# Designing a minibinder against a RecD fragment, one change at a time

A phenylalanine, with its flat, oily ring, sits on a beta strand of the target, a portion of the exodeoxyribonuclease V alpha chain (RecD) from Bacillaceae. Its intended partner is a helical minibinder of 68 residues.

Target sequence: MRRKKAGGWLLQEQQILALDGRTFIKGVCLAVIFHNEETLYTVVRVRVEETNEAPVEEEVVVTGYFPRLNEGDVYIFYGQFRQHPRFGRQYAASQFRKQLPNTKEGVIHYLSSGLFKGIGKKTAAAIVETLGENAIAAILRDPKALERVPKLTKKKGEAAVRCASRPRRA

Starting binder: NKKKQKKLVKKQFKEAIKIFKKRDVDPELVRELEEALEKFDENEDVDEGMDAFEMFLIEFDKELRKKQ

Co-folded model of the target and the binder:
């Protein structure tokens, strides 16, 4: 229960991100430049929010082997920069994690955004009102938790599970 | 296995060409990618082929951003 509403939590998160000594880049996926569904080879452009690499550009190209990432979502990539004589540098990531929101408003935005269009803000709000700010974790733990949400159709429940189940790790 | 690596690189080029044609990408950019694939078929250098492919993707992303 050491949850800080703002600045303290962010400082704690930065320490956790570098806990094992790996270099990392945390940022917003701005664009999926290329993704091969067969090989999982992926190239994305990322707006950097946090990193233990310095100096770093505001936007970087990240490469690696991942499931399809979602534009607008926040990811933490672990890897190393690779310098190319002509193209500058790209971040070659061996692993990634998805940053999940920890506020009710953040969870509502998460569930009602992205590629899965079966959920609007009203539906997301109903889910969060029932399951709380940990709704994403609750859905992943037991999708039947959605049965407690009033007036949630089966189709929208299935969409919510897809939203919560978007790839989090490689 | 160099034969498998070459097939994989070729698959990357072909998949990109397919995707970019569907996205209503500038035909000149698609042609440049097709020419890079032809050079890869002649050259058969896997590392050079992947470098050229990544360069194209990065340049393609930059060109799309310039449109606004």
């Amino acid at each position: 229960m050491r949850r800080k509403k703002a600045g303290g939590w962010l400082l704690q998160e930065q320490q956790i991100l570098a806990l094992d000594g790996r270099t990392f880049i945390k940022g917003v996926c701005l664009a999926v430049i290329f993704h091969n569904e067969e090989t999982l080879y992926t190239v994305v452009r990322v707006r950097v929010e946090e990193t233990n690499e310095a100096p770093v550009e505001e936007e970087v190209v990240v490469t690696g082997y991942f499931p399809r990432l979602n534009e607008g979502d926040v990811y933490i990539f672990y890897g190393q920069f690779r310098q190319h004589p002509r193209f500058g540098r790209q971040y070659a990531a061996s692993q990634f994690r998805k940053q999940l929101p920890n506020t009710k408003e953040g969870v509502i935005h998460y569930l009602s955004s992205g590629l899965f269009k079966g959920i609007g803000k009203k539906t997301a709000a109903a889910i969060v009102e029932t399951l709380g700010e940990n709704a994403i974790a609750a859905i992943l733990r037991d999708p039947k938790a959605l049965e407690r949400v009033p007036k949630l159709t089966k189709k929208k429940g299935e969409a919510a599970v897809r939203c919560a189940s978007r790839p989090r790790r490689a | 296995n160099k034969k498998k690596q070459k097939k994989l690189v070729k698959k990357q080029f072909k998949e990109a060409i397919k995707i970019f044609k569907k996205r209503d990408v500038d035909p000149e950019l698609v042609r440049e990618l097709e020419e890079a694939l032809e050079k890869f078929d002649e050259n058969e250098d896997v590392d050079e082929g992947m470098d050229a492919f990544e360069m194209f993707l990065i340049e393609f992303d930059k060109e799309l951003r310039k449109k606004q």

Every structure here, and every verdict on whether a change raises, lowers or preserves binding, comes from computation rather than measurement. Each trial alters the running best and is compared with it. We begin with the starting binder, which the model cannot place reliably on the target.

## Trial 1: Q12M

Q: Binder Gln12, in helix 1, has no dependable contacts to describe. What happens when it becomes methionine?

A: The design is far more likely to bind, by the model, and becomes the running best. It now has a defined position, with Met12 against target Phe34, Asn36, Thr39 and Tyr41. A flexible, nonpolar side chain probably suits these aromatic rings better than a polar amide does.

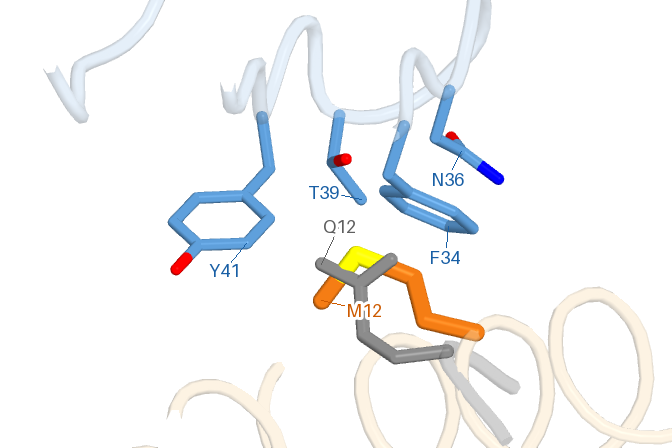
Q12M beside target Phe34, Asn36, Thr39 and Tyr41, with the old side chain gray, the new one orange and the target's residues blue. The close-ups each come from a single predicted structure, whose polar contacts are dashed; some don't hold up in repeat predictions, and the text doesn't count them.

## Trial 2: L57Y

Q: Binder Leu57, in helix 3, rests against target Phe34 and Val43. How does tyrosine fare there?

A: It is predicted to weaken binding greatly and is dropped. The binder's placement becomes uncertain. The larger ring and its hydroxyl may not fit a space that leucine fills comfortably.

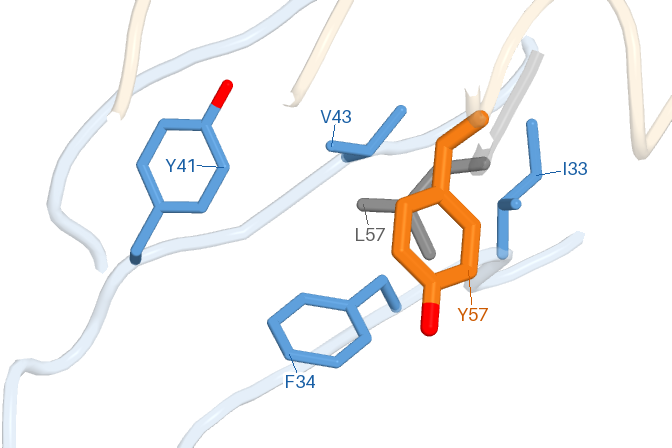
L57Y with target Ile33, Phe34, Tyr41 and Val43.

## Trial 3: L57V

Q: What if the same Leu57, touching target Phe34 and Val43, becomes the smaller valine?

A: This is a poorer predicted binder, so leucine stays. Val57 still meets Val43 but no longer reaches Phe34. Being hydrophobic is apparently not enough, as the side chain also needs the length to span both.

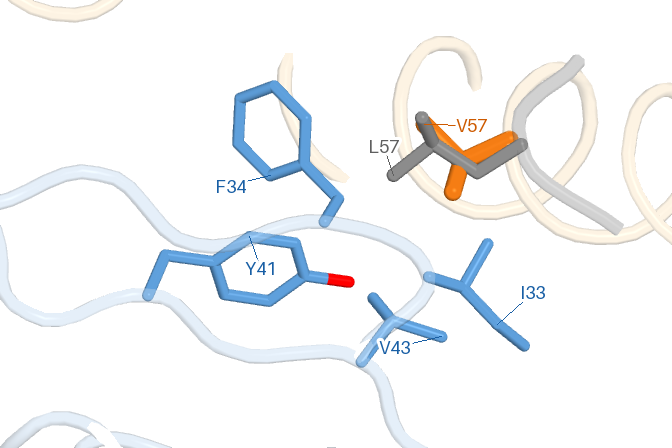
L57V with target Ile33, Phe34, Tyr41 and Val43.

## Trial 4: E59Y

Q: Binder Glu59, in helix 3, forms a salt bridge with target Arg86. What does tyrosine do in its place?

A: Predicted binding is about the same, and the running best stands. Tyr59 leans on target Phe87, while binder Phe60 gains contact with target Ile33. The new packing may offset the lost charge pair.

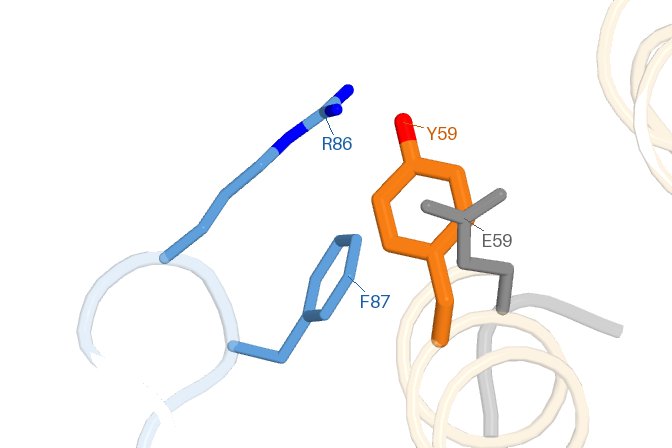
E59Y with target Arg86 and Phe87.

## Trial 5: E59I

Q: Suppose Glu59, paired with target Arg86, becomes isoleucine instead. What follows?

A: The change is expected to make little difference and is not kept. Ile59 also touches target Phe87. Elsewhere, binder Glu54 gains a hydrogen bond to target Thr63, and binder Lys62 gains one to the backbone of Phe87. The salt bridge seems replaceable.

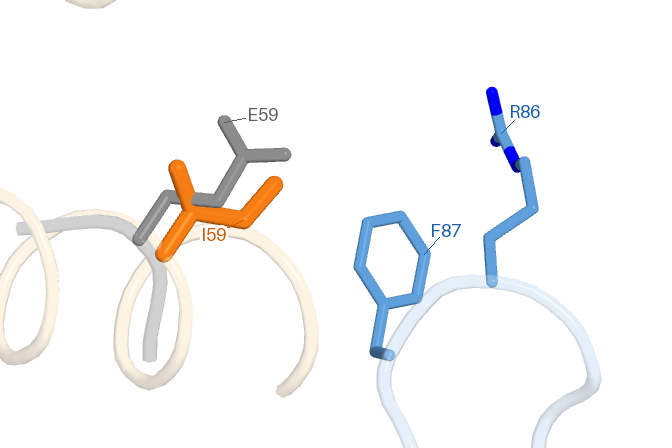
E59I with target Arg86 and Phe87.

## Trial 6: K11H

Q: Binder Lys11, in helix 1, makes a salt bridge with Glu38 in a target loop. How does histidine compare?

A: It is expected to hurt, and lysine remains. His11 only grazes target Asn36, although binder Glu54 picks up a hydrogen bond to target Thr63. Shorter and mostly uncharged, histidine is probably a poor substitute as a partner for Glu38.

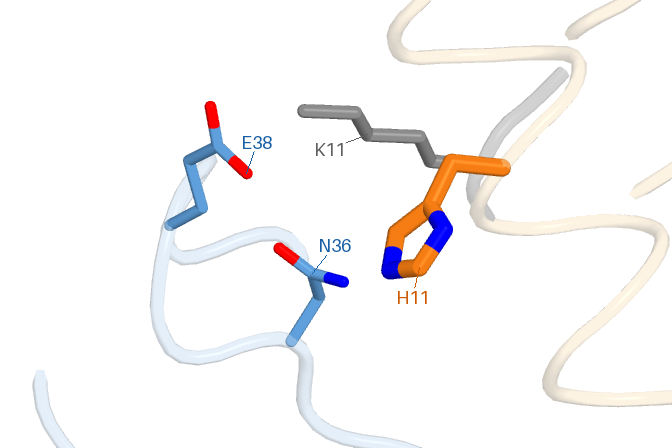
K11H with target Asn36 and Glu38.

## Trial 7: L57P

Q: Binder Leu57 lies against target Phe34 and Val43. What is the effect of proline here?

A: The design is much less likely to bind, by the model, and is discarded. No reliable arrangement of the complex emerges. Proline lacks the backbone hydrogen that a helix needs, so it probably distorts helix 3 as well as removing leucine's contacts.

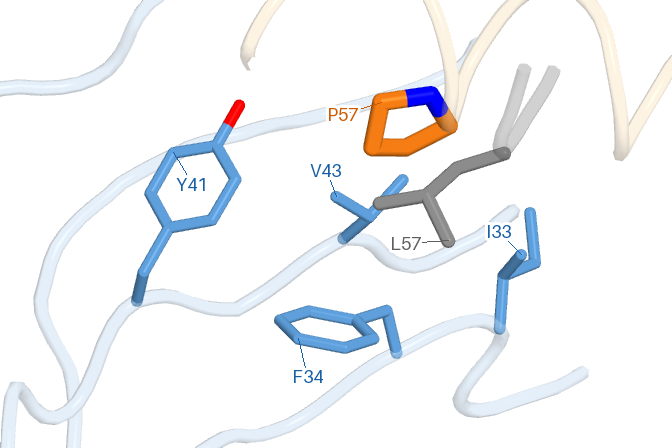
L57P with target Ile33, Phe34, Tyr41 and Val43.

## Trial 8: E15T

Q: Binder Glu15, in helix 1, lies along target Phe34 and hydrogen-bonds to target Asn36. What happens with threonine?

A: The result is a far poorer predicted binder, and Glu15 stays. The model loses confidence in where the binder sits. Threonine is polar but may be too short to reach Asn36, and branching next to the backbone is unfavorable in a helix.

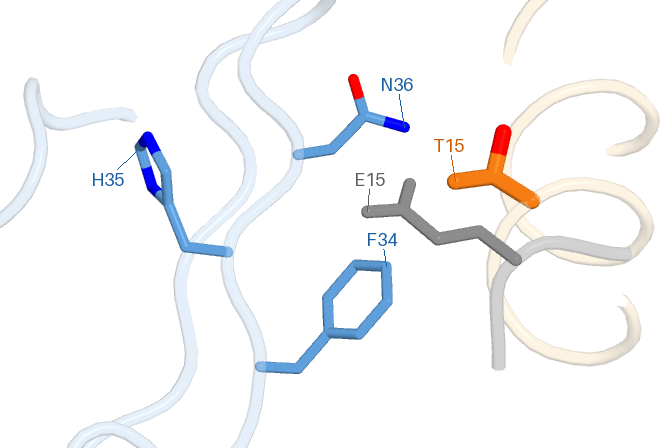
E15T with target Phe34, His35 and Asn36.

## Trial 9: I58K

Q: Binder Ile58, in helix 3, contacts target Val61 and Gln90. What does lysine bring to this position?

A: A large loss of binding is predicted, so the change is rejected. The binder no longer settles into a dependable position. A likely reason is that lysine puts a charge, which is costly to shield from water, where nonpolar packing used to be.

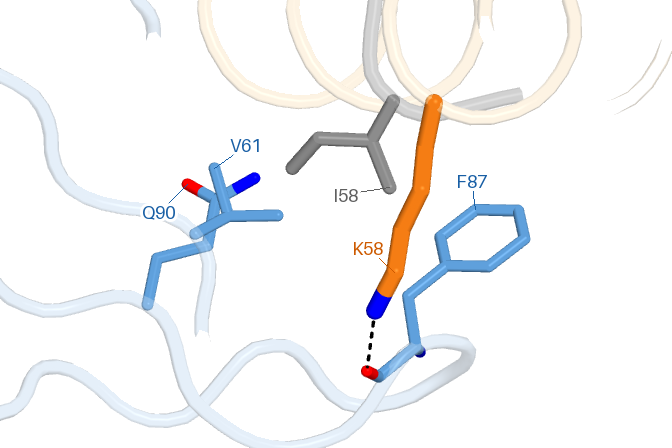
I58K with target Val61, Phe87 and Gln90.

## Trial 10: D61F

Q: Binder Asp61, in helix 3, touches target Ile33 and forms a salt bridge with target Arg45. How does phenylalanine do?

A: It is expected to hurt badly, and aspartate is retained. The model cannot place this variant with confidence. Losing the charge pair, crowding the site with a ring, or both could be responsible.

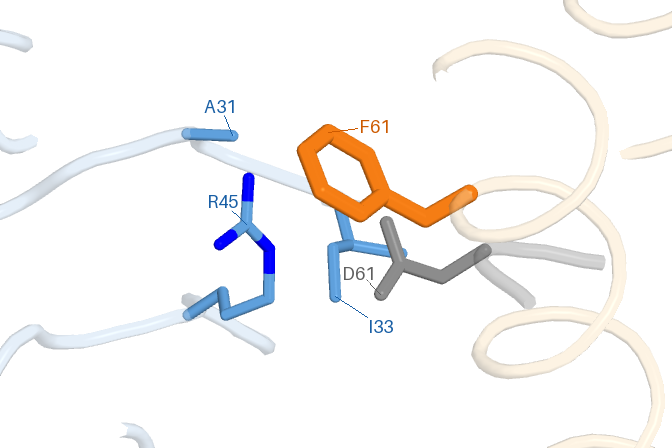
D61F with target Ala31, Ile33 and Arg45.

## Trial 11: E59D

Q: Binder Glu59 pairs with target Arg86. What if aspartate carries the same charge on a shorter side chain?

A: The change is predicted to weaken binding and is set aside. Asp59 keeps the salt bridge and touches target Phe87, but binder Ile19 loses contact with target Phe34. The local contacts do not explain the decline. That distant loss, or aspartate's lower preference for helices, may contribute.

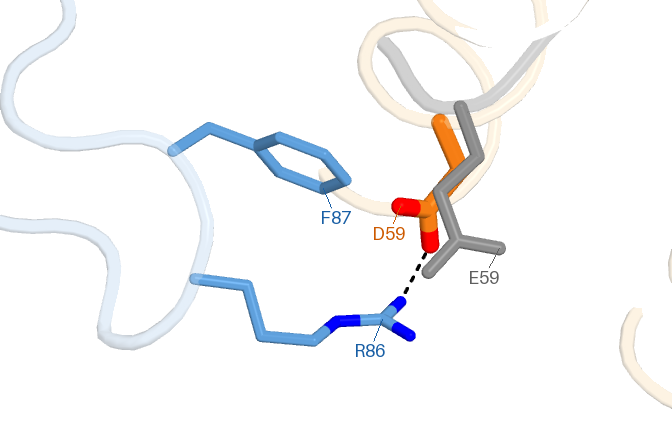
E59D with target Arg86 and Phe87.

## Trial 12: E15L

Q: Binder Glu15 touches target Phe34 and hydrogen-bonds to target Asn36. How does leucine serve there?

A: This design is less likely to bind, by the model, and is not adopted. Leu15 preserves the contact with Phe34 but cannot make the hydrogen bond, which suggests that the polar tip matters too.

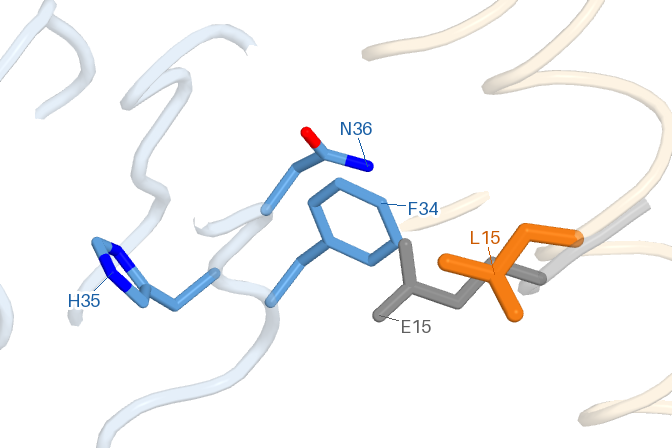
E15L with target Phe34, His35 and Asn36.

## Trial 13: A16F

Q: Binder Ala16, in helix 1, just brushes target Phe34. What comes of giving it a phenylalanine ring of its own?

A: Predicted binding weakens sharply, so alanine stays. The complex no longer has a trustworthy arrangement. A light contact need not mean spare room, and the added ring probably crowds Phe34 or the binder's own helices.

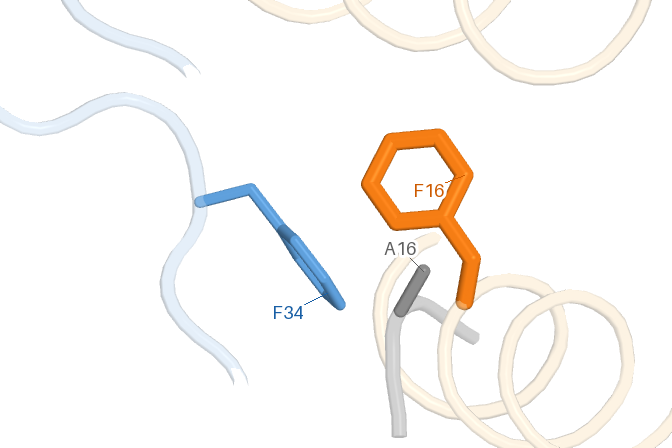
A16F with target Phe34.

## Trial 14: E15I

Q: What if binder Glu15, with its contact to target Phe34 and its bond to target Asn36, becomes isoleucine?

A: It makes a much poorer predicted binder and is dropped. Ile15 only skims Phe34 and Asn36, while binder Met12 loses target Thr39 and binder Ile19 loses Phe34. Isoleucine branches near the backbone, as threonine does, and may shift helix 1. That could explain why it fares worse than leucine.

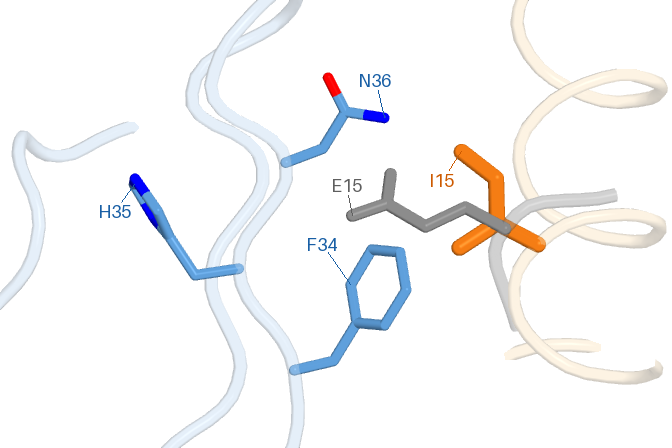
E15I with target Phe34, His35 and Asn36.

## Trial 15: E15Y

Q: Tyrosine offers both a ring and a hydroxyl. How does it do in place of binder Glu15, which lies on target Phe34 and bonds to target Asn36?

A: The change is expected to hurt greatly, and the running best is unchanged. The binder's position becomes doubtful. The bulky, rigid ring probably cannot put its polar group where glutamate does.

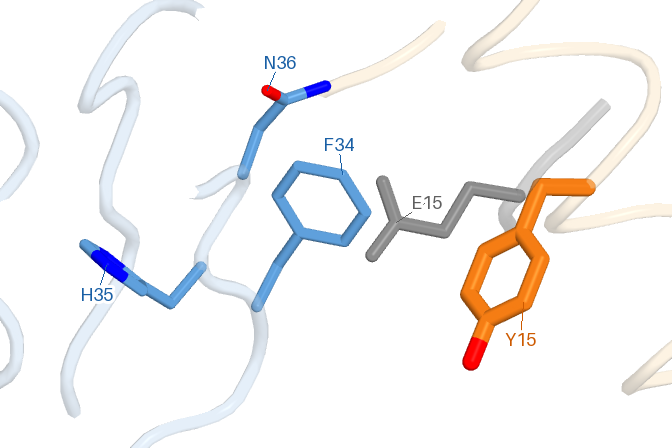
E15Y with target Phe34, His35 and Asn36.

## Trial 16: E15Q

Q: What happens when binder Glu15, against target Phe34 and bonded to target Asn36, becomes glutamine?

A: The change is predicted to strengthen binding and joins Met12 in the running best. Gln15 keeps both interactions and adds a hydrogen bond to the backbone of target His35. Glutamine has glutamate's length and unbranched stem, but its neutral amide can donate hydrogen bonds as well as accept them, which likely explains the gain.

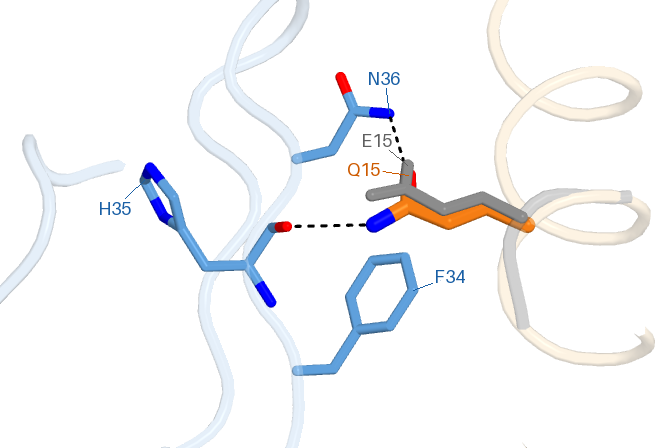
E15Q with target Phe34, His35 and Asn36.

## Trial 17: E54L

Q: Binder Glu54, in helix 3, hydrogen-bonds to target Tyr41, touches target Thr63 and forms a salt bridge with target Arg82. How does leucine compare?

A: It gives a better predicted binder and is carried forward. Leu54 gives up the polar interactions and nestles against target Val43, Thr63 and Gln90. Covering this patch with a nonpolar side chain may be worth more than those bonds, since a charged group pays a price for leaving water.

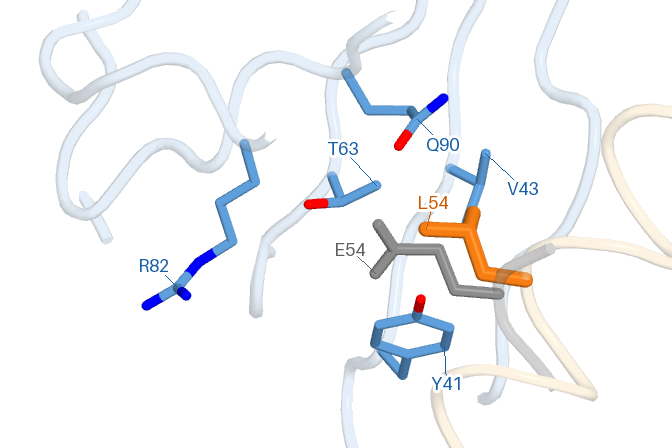
E54L with target Tyr41, Val43, Thr63, Arg82 and Gln90.

## Trial 18: L8G

Q: Binder Leu8, in helix 1, rests on target loop residues Glu38 and Thr39. What happens when glycine removes its side chain?

A: Predicted binding is essentially unchanged, and leucine is kept. Gly8 makes only faint contact with Thr39, while binder Gln15 gains packing against target Asn36. Either Leu8 contributes little or that adjustment compensates.

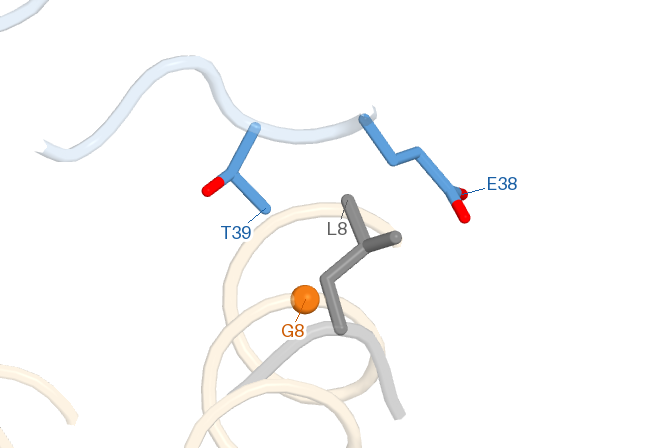
L8G with target Glu38 and Thr39.

## The resulting design

The best design overall comes from trial 17 and carries Q12M, E15Q and E54L. It is a far better predicted binder than the start, and the model is confident of its interface.

Final binder: NKKKQKKLVKKMFKQAIKIFKKRDVDPELVRELEEALEKFDENEDVDEGMDAFLMFLIEFDKELRKKQ

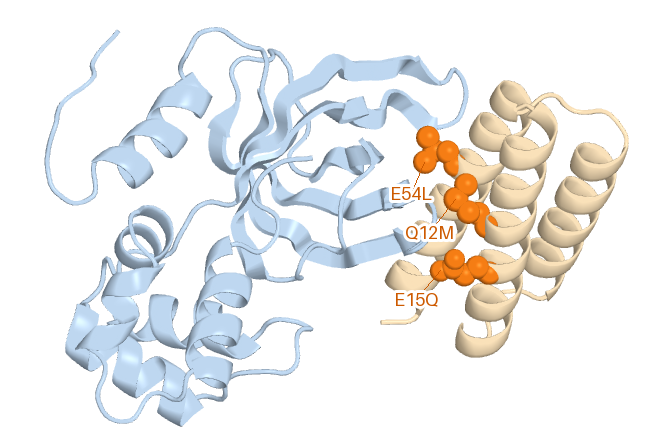
The whole final complex, with the target pale blue, the binder pale orange and the side chains that differ from the start as orange spheres.

## What this target wants from a binder

The predictions favor covering target Phe34 and its neighbor Tyr41 with well-fitted nonpolar groups from helices 1 and 3. Binder Met12 meets both rings, and Leu57 spans Phe34 and target Val43. Binder Ile19, Met50 and Phe53 complete this patch, though no trial changes them. Further along, the model favors nonpolar side chains at binder positions 54 and 58, with Leu54 against target Val43, Thr63 and Gln90, and Ile58 against target Phe87 and Gln90.

Selected polar contacts are favored too. Binder position 15 does best with glutamine, which lies along Phe34 while bonding to target Asn36 and the His35 backbone. Binder Lys11 and Asp61 appear worth keeping opposite target Glu38 and Arg45, though each is tested against only one alternative. Binder position 8 tolerates glycine, and position 59 accepts tyrosine or isoleucine but does worse with aspartate.

The predictions argue against large rings at binder positions 15, 16, 57 and 61, short or purely nonpolar side chains at 15, valine or proline at 57, and lysine at 58. Around Phe34, they reward side chains of the right length and shape, and adding bulk tends to lower predicted binding.